The target is Soj, a bacterial protein that inhibits the initiation of sporulation, and the binder is a nanobody.

Target sequence: MGKIIAITNQKGGVGKTTTSVNLSACVAEAGRRTLIIDIDPQGNATSGLGAADFRHTVYEVLLGSIGAEQAVVDTGFDGLKLIPSGIALAGAEIELVGLDEREGLLKAALSKLRDSFDYIFVDCPPSLGLLTLNALTAADSVLVPIQCEYYALEGVGQLMNTVKLVRRKLNPNLAVEGIVLTMFDARTNLGAQVVSEVRKHFPKEAFEAVIPRNVRLSEAPSYGIPIHRYDARCNGTAAYRALAAELIGRNEGKAR

Starting nanobody: QVQLQESGGGLVQAGGSLRLSCAASGRTSSIAVIGWFRQAPGKEREFVAAVIWYNGKTYYADSVKGRFTISRDNAKNTVFLQMNSLKPEDTAVYYCAGAENAAGLTEPERYDYWGKGTQVTVSS

In silico complex, binder last:
């Protein structure tokens, strides 16, 4: 049964979608059957993987008008499949609020699909709305990208409070997969101090892999290609491969 | 190893059209980009057009934009360059090239695999 990992942060611009796309791609590259679900109405994970001309989106899956498997598309990258986002998702919170068990729609839709994958990643919008609550209710764990900046520890605190609330109300089994520090700039003292402080306060949760500020990571989405096929030798690729290996090691006990 | 084979070159009058083909074989799953480059006598090899293998997104040099169209047929592992409204300045050897990574797709040094080239001659 595949593990569902929600990728979330309520603050935009922290590398959430970059992490969703590139971590899932590198986990797939490591030989795991991998699904990424784009539940963000902006659709940046969908466009970042170059998906176009798909017939169905996560919106129809949440409504229950199709089975989740009918929305799965091939990304063209070995081992990686996608459930895309679409424009209709922007109004979905209004339409979904009236449904029974409206926070559990994604969980119900994924119940059979989990057997087809080793890892399922959900790219959440940068808010704590009904779409994010659907992802957190369905998830086994949450992975949180946090930008290396002054407010990083405050951001972790807000995450922990959110996890406690969801665990109490919606998903008692929700765990913290970990904290991924992003946009690290080795040239600054602030970056190194933030990494040190987060590791000191959250030694179990903080991933050893740190994602650098990297121009190739900024460029790749406009080409619709994950970083490892955009530029295999850049620091961004090395970092996401390291993060994927660390994630797999945490969940499987040993490198395969 | 990937092998690339161009075809479709020839002699054409100004204003005419040609369609070049690039057939890819071997480990084609390693290709991220197929590009077309051209080299006129005494000139350096220059970028013409490229297509992203996975998603079909296309890129063109300014000198050919609106006149040339690159497309792919993934079922046949073939990329096409439709060249319309040809000018004498388009006369060159046209090379098909493949890259394992998409970064720098306009730069010939970023391409890992090259065809032998096909001559296109546009007479005035």

The site combines helical Soj residues, including Arg216, Tyr223, Arg229 and Tyr230, with loop residues such as Gly50, Phe77, Ile225 and Asp231. Numbering is sequential along each chain, and every substitution lies in the nanobody's binding loops (CDRs). All structures and binding effects here are predictions and may be mistaken.

## Round 1

What do Tyr54Leu in CDR2 and Asn101Lys in CDR3 do to the starting design?

Result: They are predicted to weaken binding greatly. Tyr54 lay against Soj's Phe77 and hydrogen-bonded to its Arg229, while Asn101 bonded to the target backbone at Arg229 and Ala232. The variant cannot be placed reliably, so which loss matters is unclear.

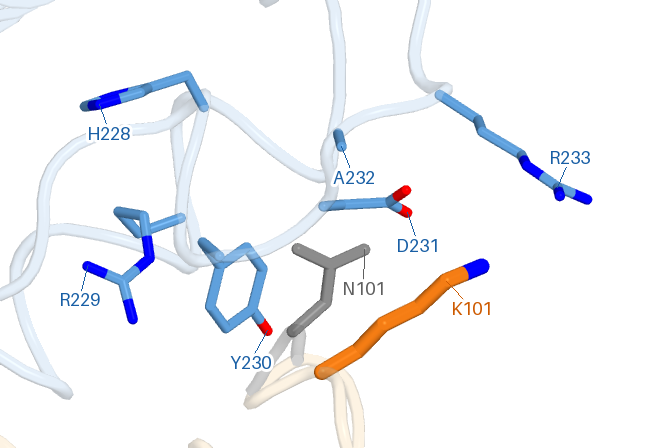
Asn101Lys near Soj's Arg229 and Ala232, with the old side chain gray, the new one orange and target residues blue. These views use one predicted model apiece and draw its polar contacts as dashes; some don't hold up in repeat predictions, and the text doesn't count them.

## Round 2

How do Tyr59Ser in CDR2 and Leu105Ile in CDR3 fare?

Result: They come out far behind in the prediction. Both original side chains rested on Soj's Tyr223, and no dependable binding position remains. A shorter side chain and a differently branched one may cover that ring poorly.

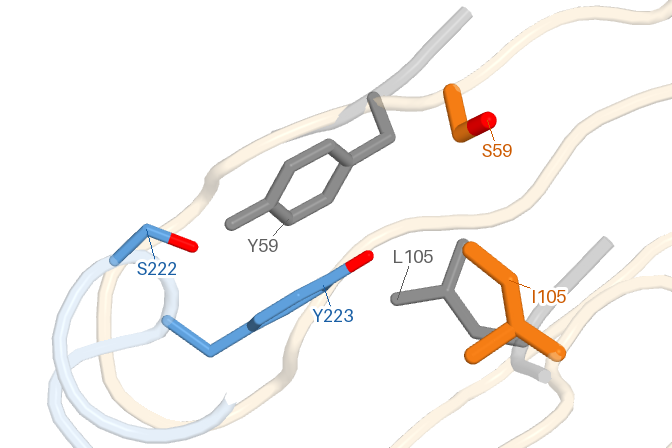
Tyr59Ser and Leu105Ile beside Soj's Ser222 and Tyr223.

## Round 3

What follows from Ser29Phe in CDR1 with Tyr59Trp?

Result: The pair is predicted to be neutral and is not kept. Residue 29 still only grazes Soj's Arg229, and tryptophan takes over the contact with Soj's Tyr223, suggesting that either aromatic ring serves. Elsewhere, binder Glu100 gains a backbone hydrogen bond to Arg229, but Ala103 leaves Soj's Arg216 and Arg110 loses its salt bridge to Soj's Asp231.

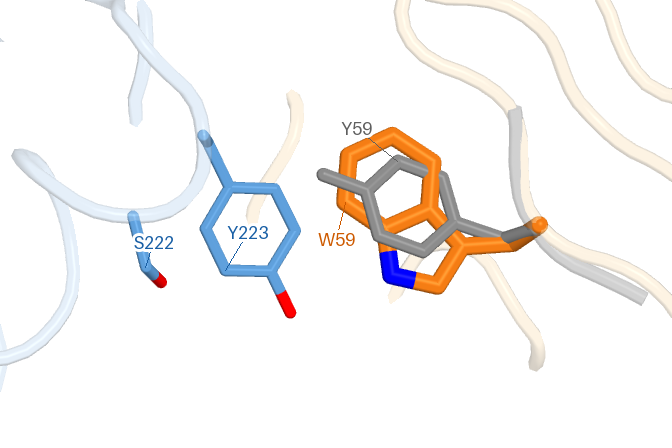
Tyr59Trp beside Soj's Ser222 and Tyr223.

## Round 4

What is the effect of Asn55Ser in CDR2 and Arg110Asp in CDR3?

Result: They are expected to reduce affinity sharply, and the model finds no convincing complex. Serine may be too short to reproduce Asn55's hydrogen bonds to the backbone of Soj's Tyr223 and Gly224. Aspartate could also repel Soj's Asp231, the arginine's former partner.

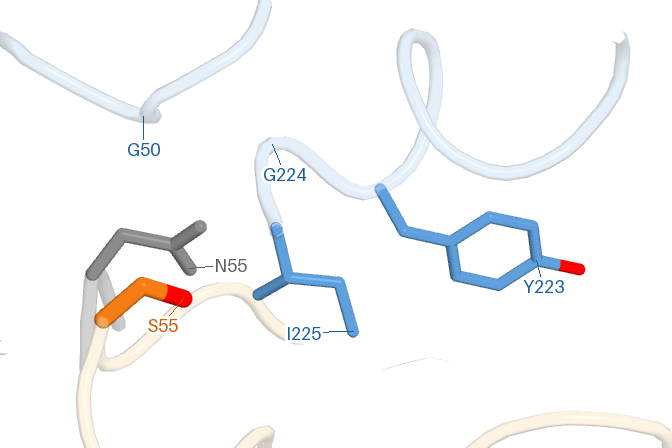
Asn55Ser near Soj's Gly50, Tyr223 and Gly224.

## Round 5

What happens with Ala102Arg and Ala103Val in CDR3?

Result: The variant is far less likely to bind, by the model. Both alanines sat against Soj's Tyr230 and hydrogen-bonded to it backbone to backbone. Such a close approach may not accommodate the combined bulk, though the variant's placement is too uncertain to tell.

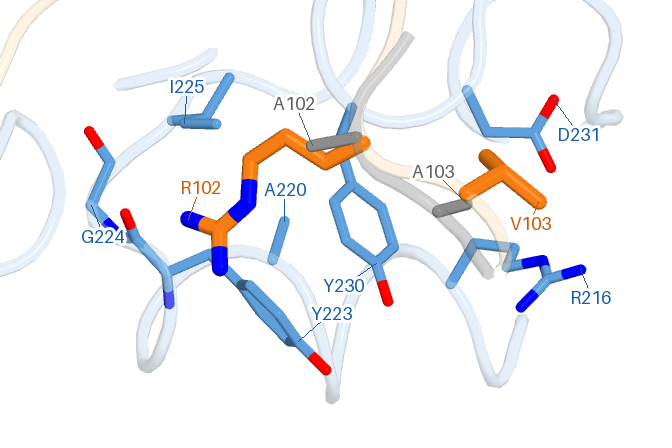
Ala102Arg and Ala103Val, overlaid on the earlier design's pose, near Soj's Arg216, Tyr223 and Tyr230.

## Round 6

How does the design respond to Ser29Glu with Ile52Gly in CDR2?

Result: The pair is predicted to be strongly deleterious, leaving no trustworthy bound structure. Ser29 hardly reached the target, whereas Ile52 made a hydrophobic contact with Soj's Ile225. Glycine removes that side chain and may loosen CDR2, but the glutamate could also contribute.

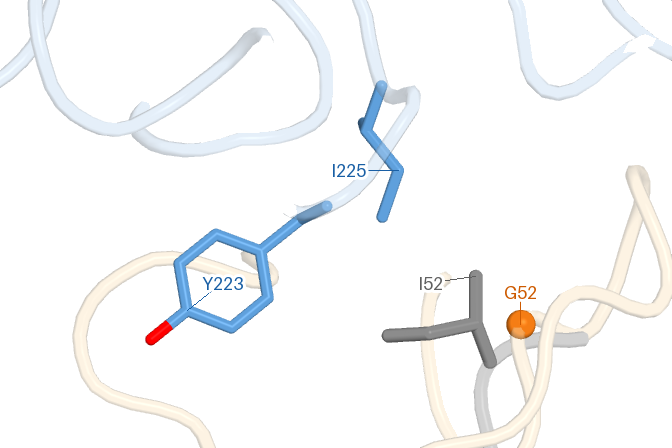
Ile52Gly near Soj's Tyr223 and Ile225.

## Round 7

What do Ala32Val in CDR1 and Lys57Tyr in CDR2 do?

Result: They are expected to enhance affinity, and the variant replaces the starting nanobody as the working design. Val32 presses against Soj's Arg229, which alanine only brushed. Tyr57 trades lysine's hydrogen bond to the backbone of Soj's Ser222 for packing against its Tyr223, and binder Tyr54 now also reaches Soj's Gly76. Fuller packing plausibly explains the gain.

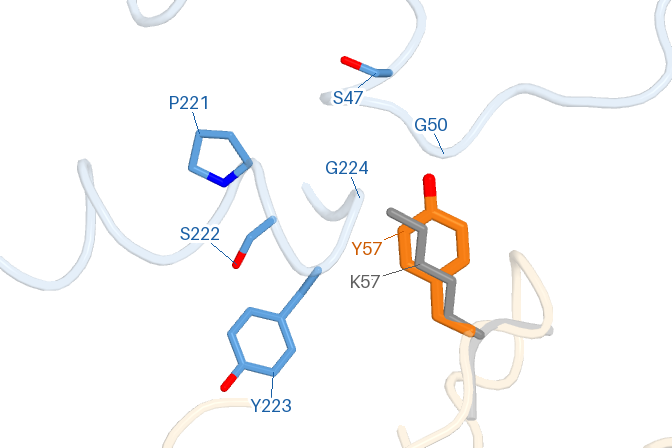
Lys57Tyr near Soj's Gly50, Ser222 and Tyr223.

## Round 8

Where do Ser30Ala in CDR1 and Tyr54Arg leave the design?

Result: It comes out about level in the prediction, so neither is kept. Residue 30 retains its hydrogen bond to Soj's Arg229, which uses the binder's backbone. Arg54 gives up tyrosine's contacts with Soj's Phe77 and Arg229 but bonds to the backbone of its Gly76, perhaps an even exchange.

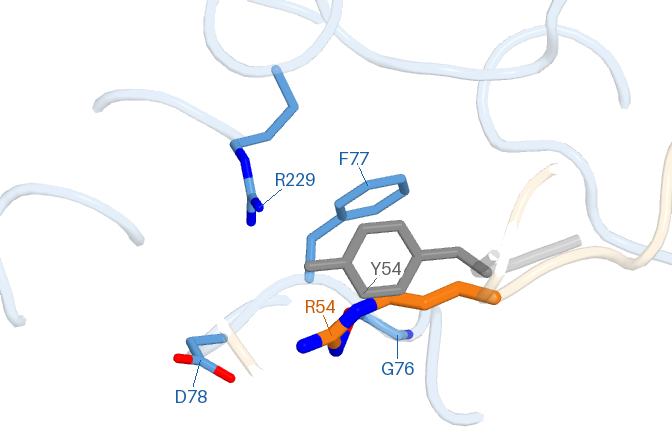
Tyr54Arg near Soj's Gly76, Phe77 and Arg229.

## Round 9

How do Tyr57Leu and Asn101Leu compare with the working design?

Result: They are predicted to weaken binding greatly, with no reliable docking arrangement. One removes the ring lying against Soj's Tyr223, and the other removes the amide that bonded to the target backbone. Leucine may fit poorly in either place.

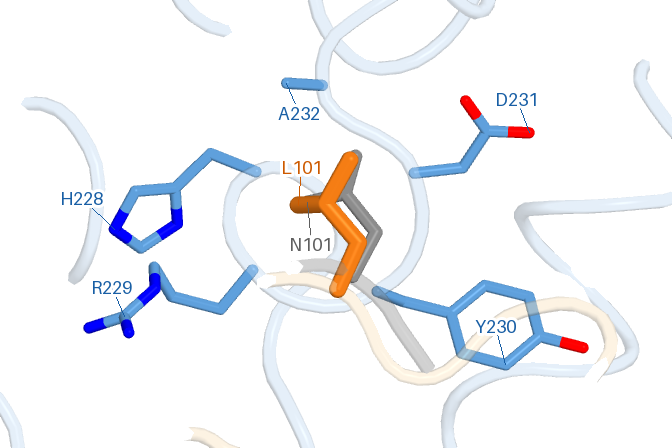
Asn101Leu near Soj's Arg229, Tyr230 and Ala232.

## Round 10

What comes of combining Asn101Gly and Ala103Val?

Result: The pair comes out ahead in the prediction and joins the working design. Gly101 only skims Soj, and Val103 keeps alanine's packing against Soj's Arg216, Tyr230 and Asp231 without the backbone bond to Tyr230. Binder Ile52 also leaves Soj's Ile225, and Ala102 loses its bond to Soj's Arg229.

These losses do not explain the gain, though glycine may let the loop relax. Valine's acceptance here points toward Ala102Arg as the difficulty in round 5, but the surrounding sequence differs.

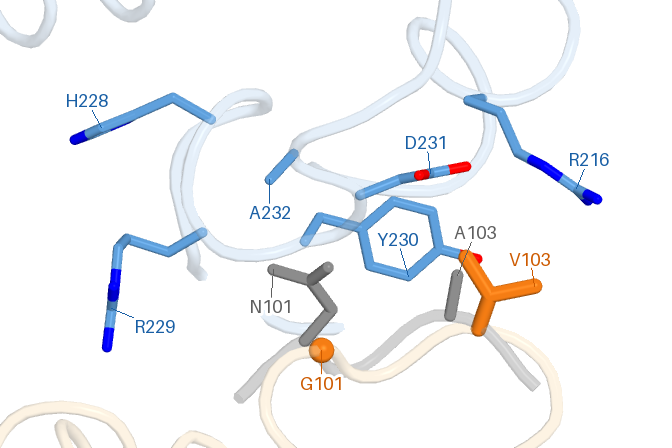
Asn101Gly and Ala103Val near Soj's Arg216, Tyr230 and Asp231.

## Round 11

What is the effect of Ser29Tyr with Arg110Asp?

Result: The variant is much less likely to bind, by the model. Residue 29, by now bonded through its backbone to Soj's Arg229, keeps that link. Arg110 sat near the like-charged Soj Arg216, while Asp110 makes no lasting contact. Removing a repulsion might be expected to help, so the contacts leave this outcome unexplained.

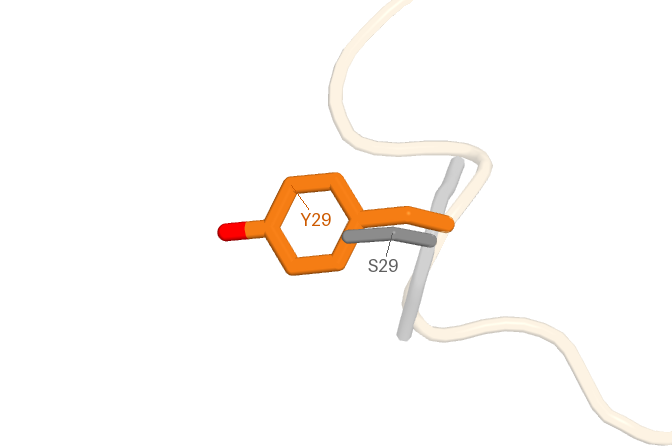
Ser29Tyr, with no target residue near enough to be drawn.

## Round 12

How do Ser30Leu and Tyr54Ser fare together?

Result: They are predicted to strengthen binding and are carried forward. Leu30 loses the backbone hydrogen bond to Soj's Arg229, but neighbouring Ile31 gains one. Ser54 keeps contact with Soj's Phe77 while releasing its Gly76, Ile225 and Arg229. The smaller residue may let CDR1 settle differently around Arg229, although neither substitution can be credited alone.

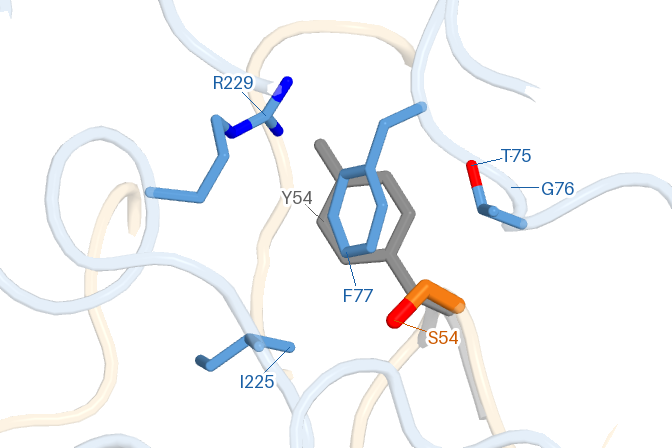
Tyr54Ser near Soj's Gly76, Phe77 and Arg229.

## Round 13

What happens with Glu100Tyr and Leu105Phe in CDR3?

Result: They are expected to reduce affinity. Residue 100 remains at the fringe of Soj's Arg229, and phenylalanine meets Soj's Tyr223 as leucine did. These similar contacts offer no clear cause.

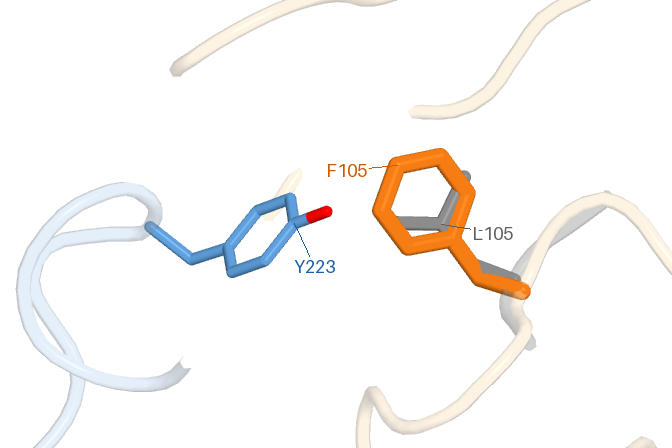
Leu105Phe beside Soj's Tyr223.

## Round 14

What follows from Ala102Phe with Leu105Ile?

Result: The pair comes out far behind in the prediction. Phe102 adds packing against Soj's Tyr223 and Ile225, and CDR3 regains backbone bonds. However, Ile105 loses hold of Tyr223, binder Asn55 loses its bond to Soj's Gly224, and the bond to Soj's Arg229 shifts from Ile31 back to Leu30. The new ring may displace neighbours that fitted better.

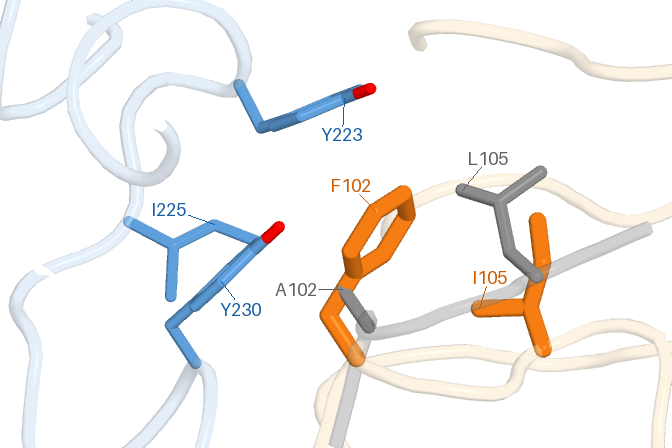
Ala102Phe and Leu105Ile near Soj's Tyr223, Ile225 and Tyr230.

## Round 15

What do Ile31Lys in CDR1 and Leu105Phe do?

Result: They are predicted to be strongly deleterious, and no credible complex emerges. Ile31 bonded through its backbone to Soj's Arg229, and Leu105 lay against Soj's Tyr223. The drop exceeds that of round 13, which shared Leu105Phe, suggesting an added cost from placing lysine near the positive Arg229.

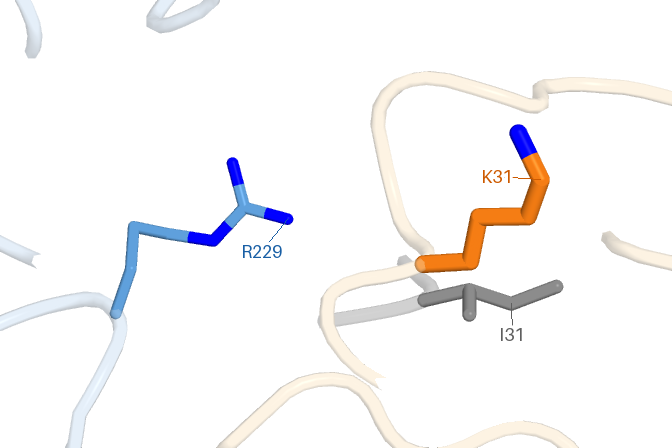
Ile31Lys beside Soj's Arg229.

## The resulting design

The best design is that of round 12, carrying Ser30Leu, Ala32Val, Tyr54Ser, Lys57Tyr, Asn101Gly and Ala103Val. It comes out far ahead of the start in the prediction, with a confidently modelled interface.

Final nanobody: QVQLQESGGGLVQAGGSLRLSCAASGRTSLIVVIGWFRQAPGKEREFVAAVIWSNGYTYYADSVKGRFTISRDNAKNTVFLQMNSLKPEDTAVYYCAGAEGAVGLTEPERYDYWGKGTQVTVSS

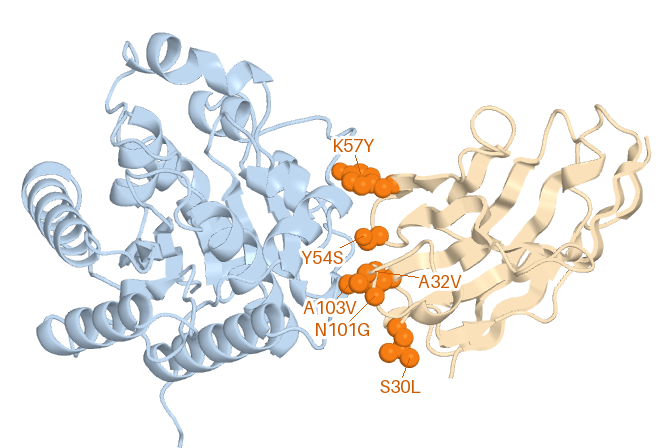
The final complex, with Soj pale blue, the nanobody pale orange and side chains that differ from the start as orange spheres.

## What Soj wants from a binder

Because substitutions came in pairs, single-position preferences are inferences. The predictions favor surrounding Soj's Tyr223 with aromatic rings at binder positions 57 and 59 and leucine at 105, while Asn55 bonds to the nearby target backbone. They favor holding Soj's Arg229 with the CDR1 backbone and Val32, and meeting its Tyr230 with a compact CDR3 stretch: Gly101 leading into Ala102 and Val103. Position 54 needs no ring to touch Soj's Phe77.

The predictions disfavor variants with lysine or leucine at 101, bulky residues at 102, isoleucine or phenylalanine at 105, glycine at 52, lysine at 31 or aspartate at 110. Extra contacts alone do not ensure better predicted binding.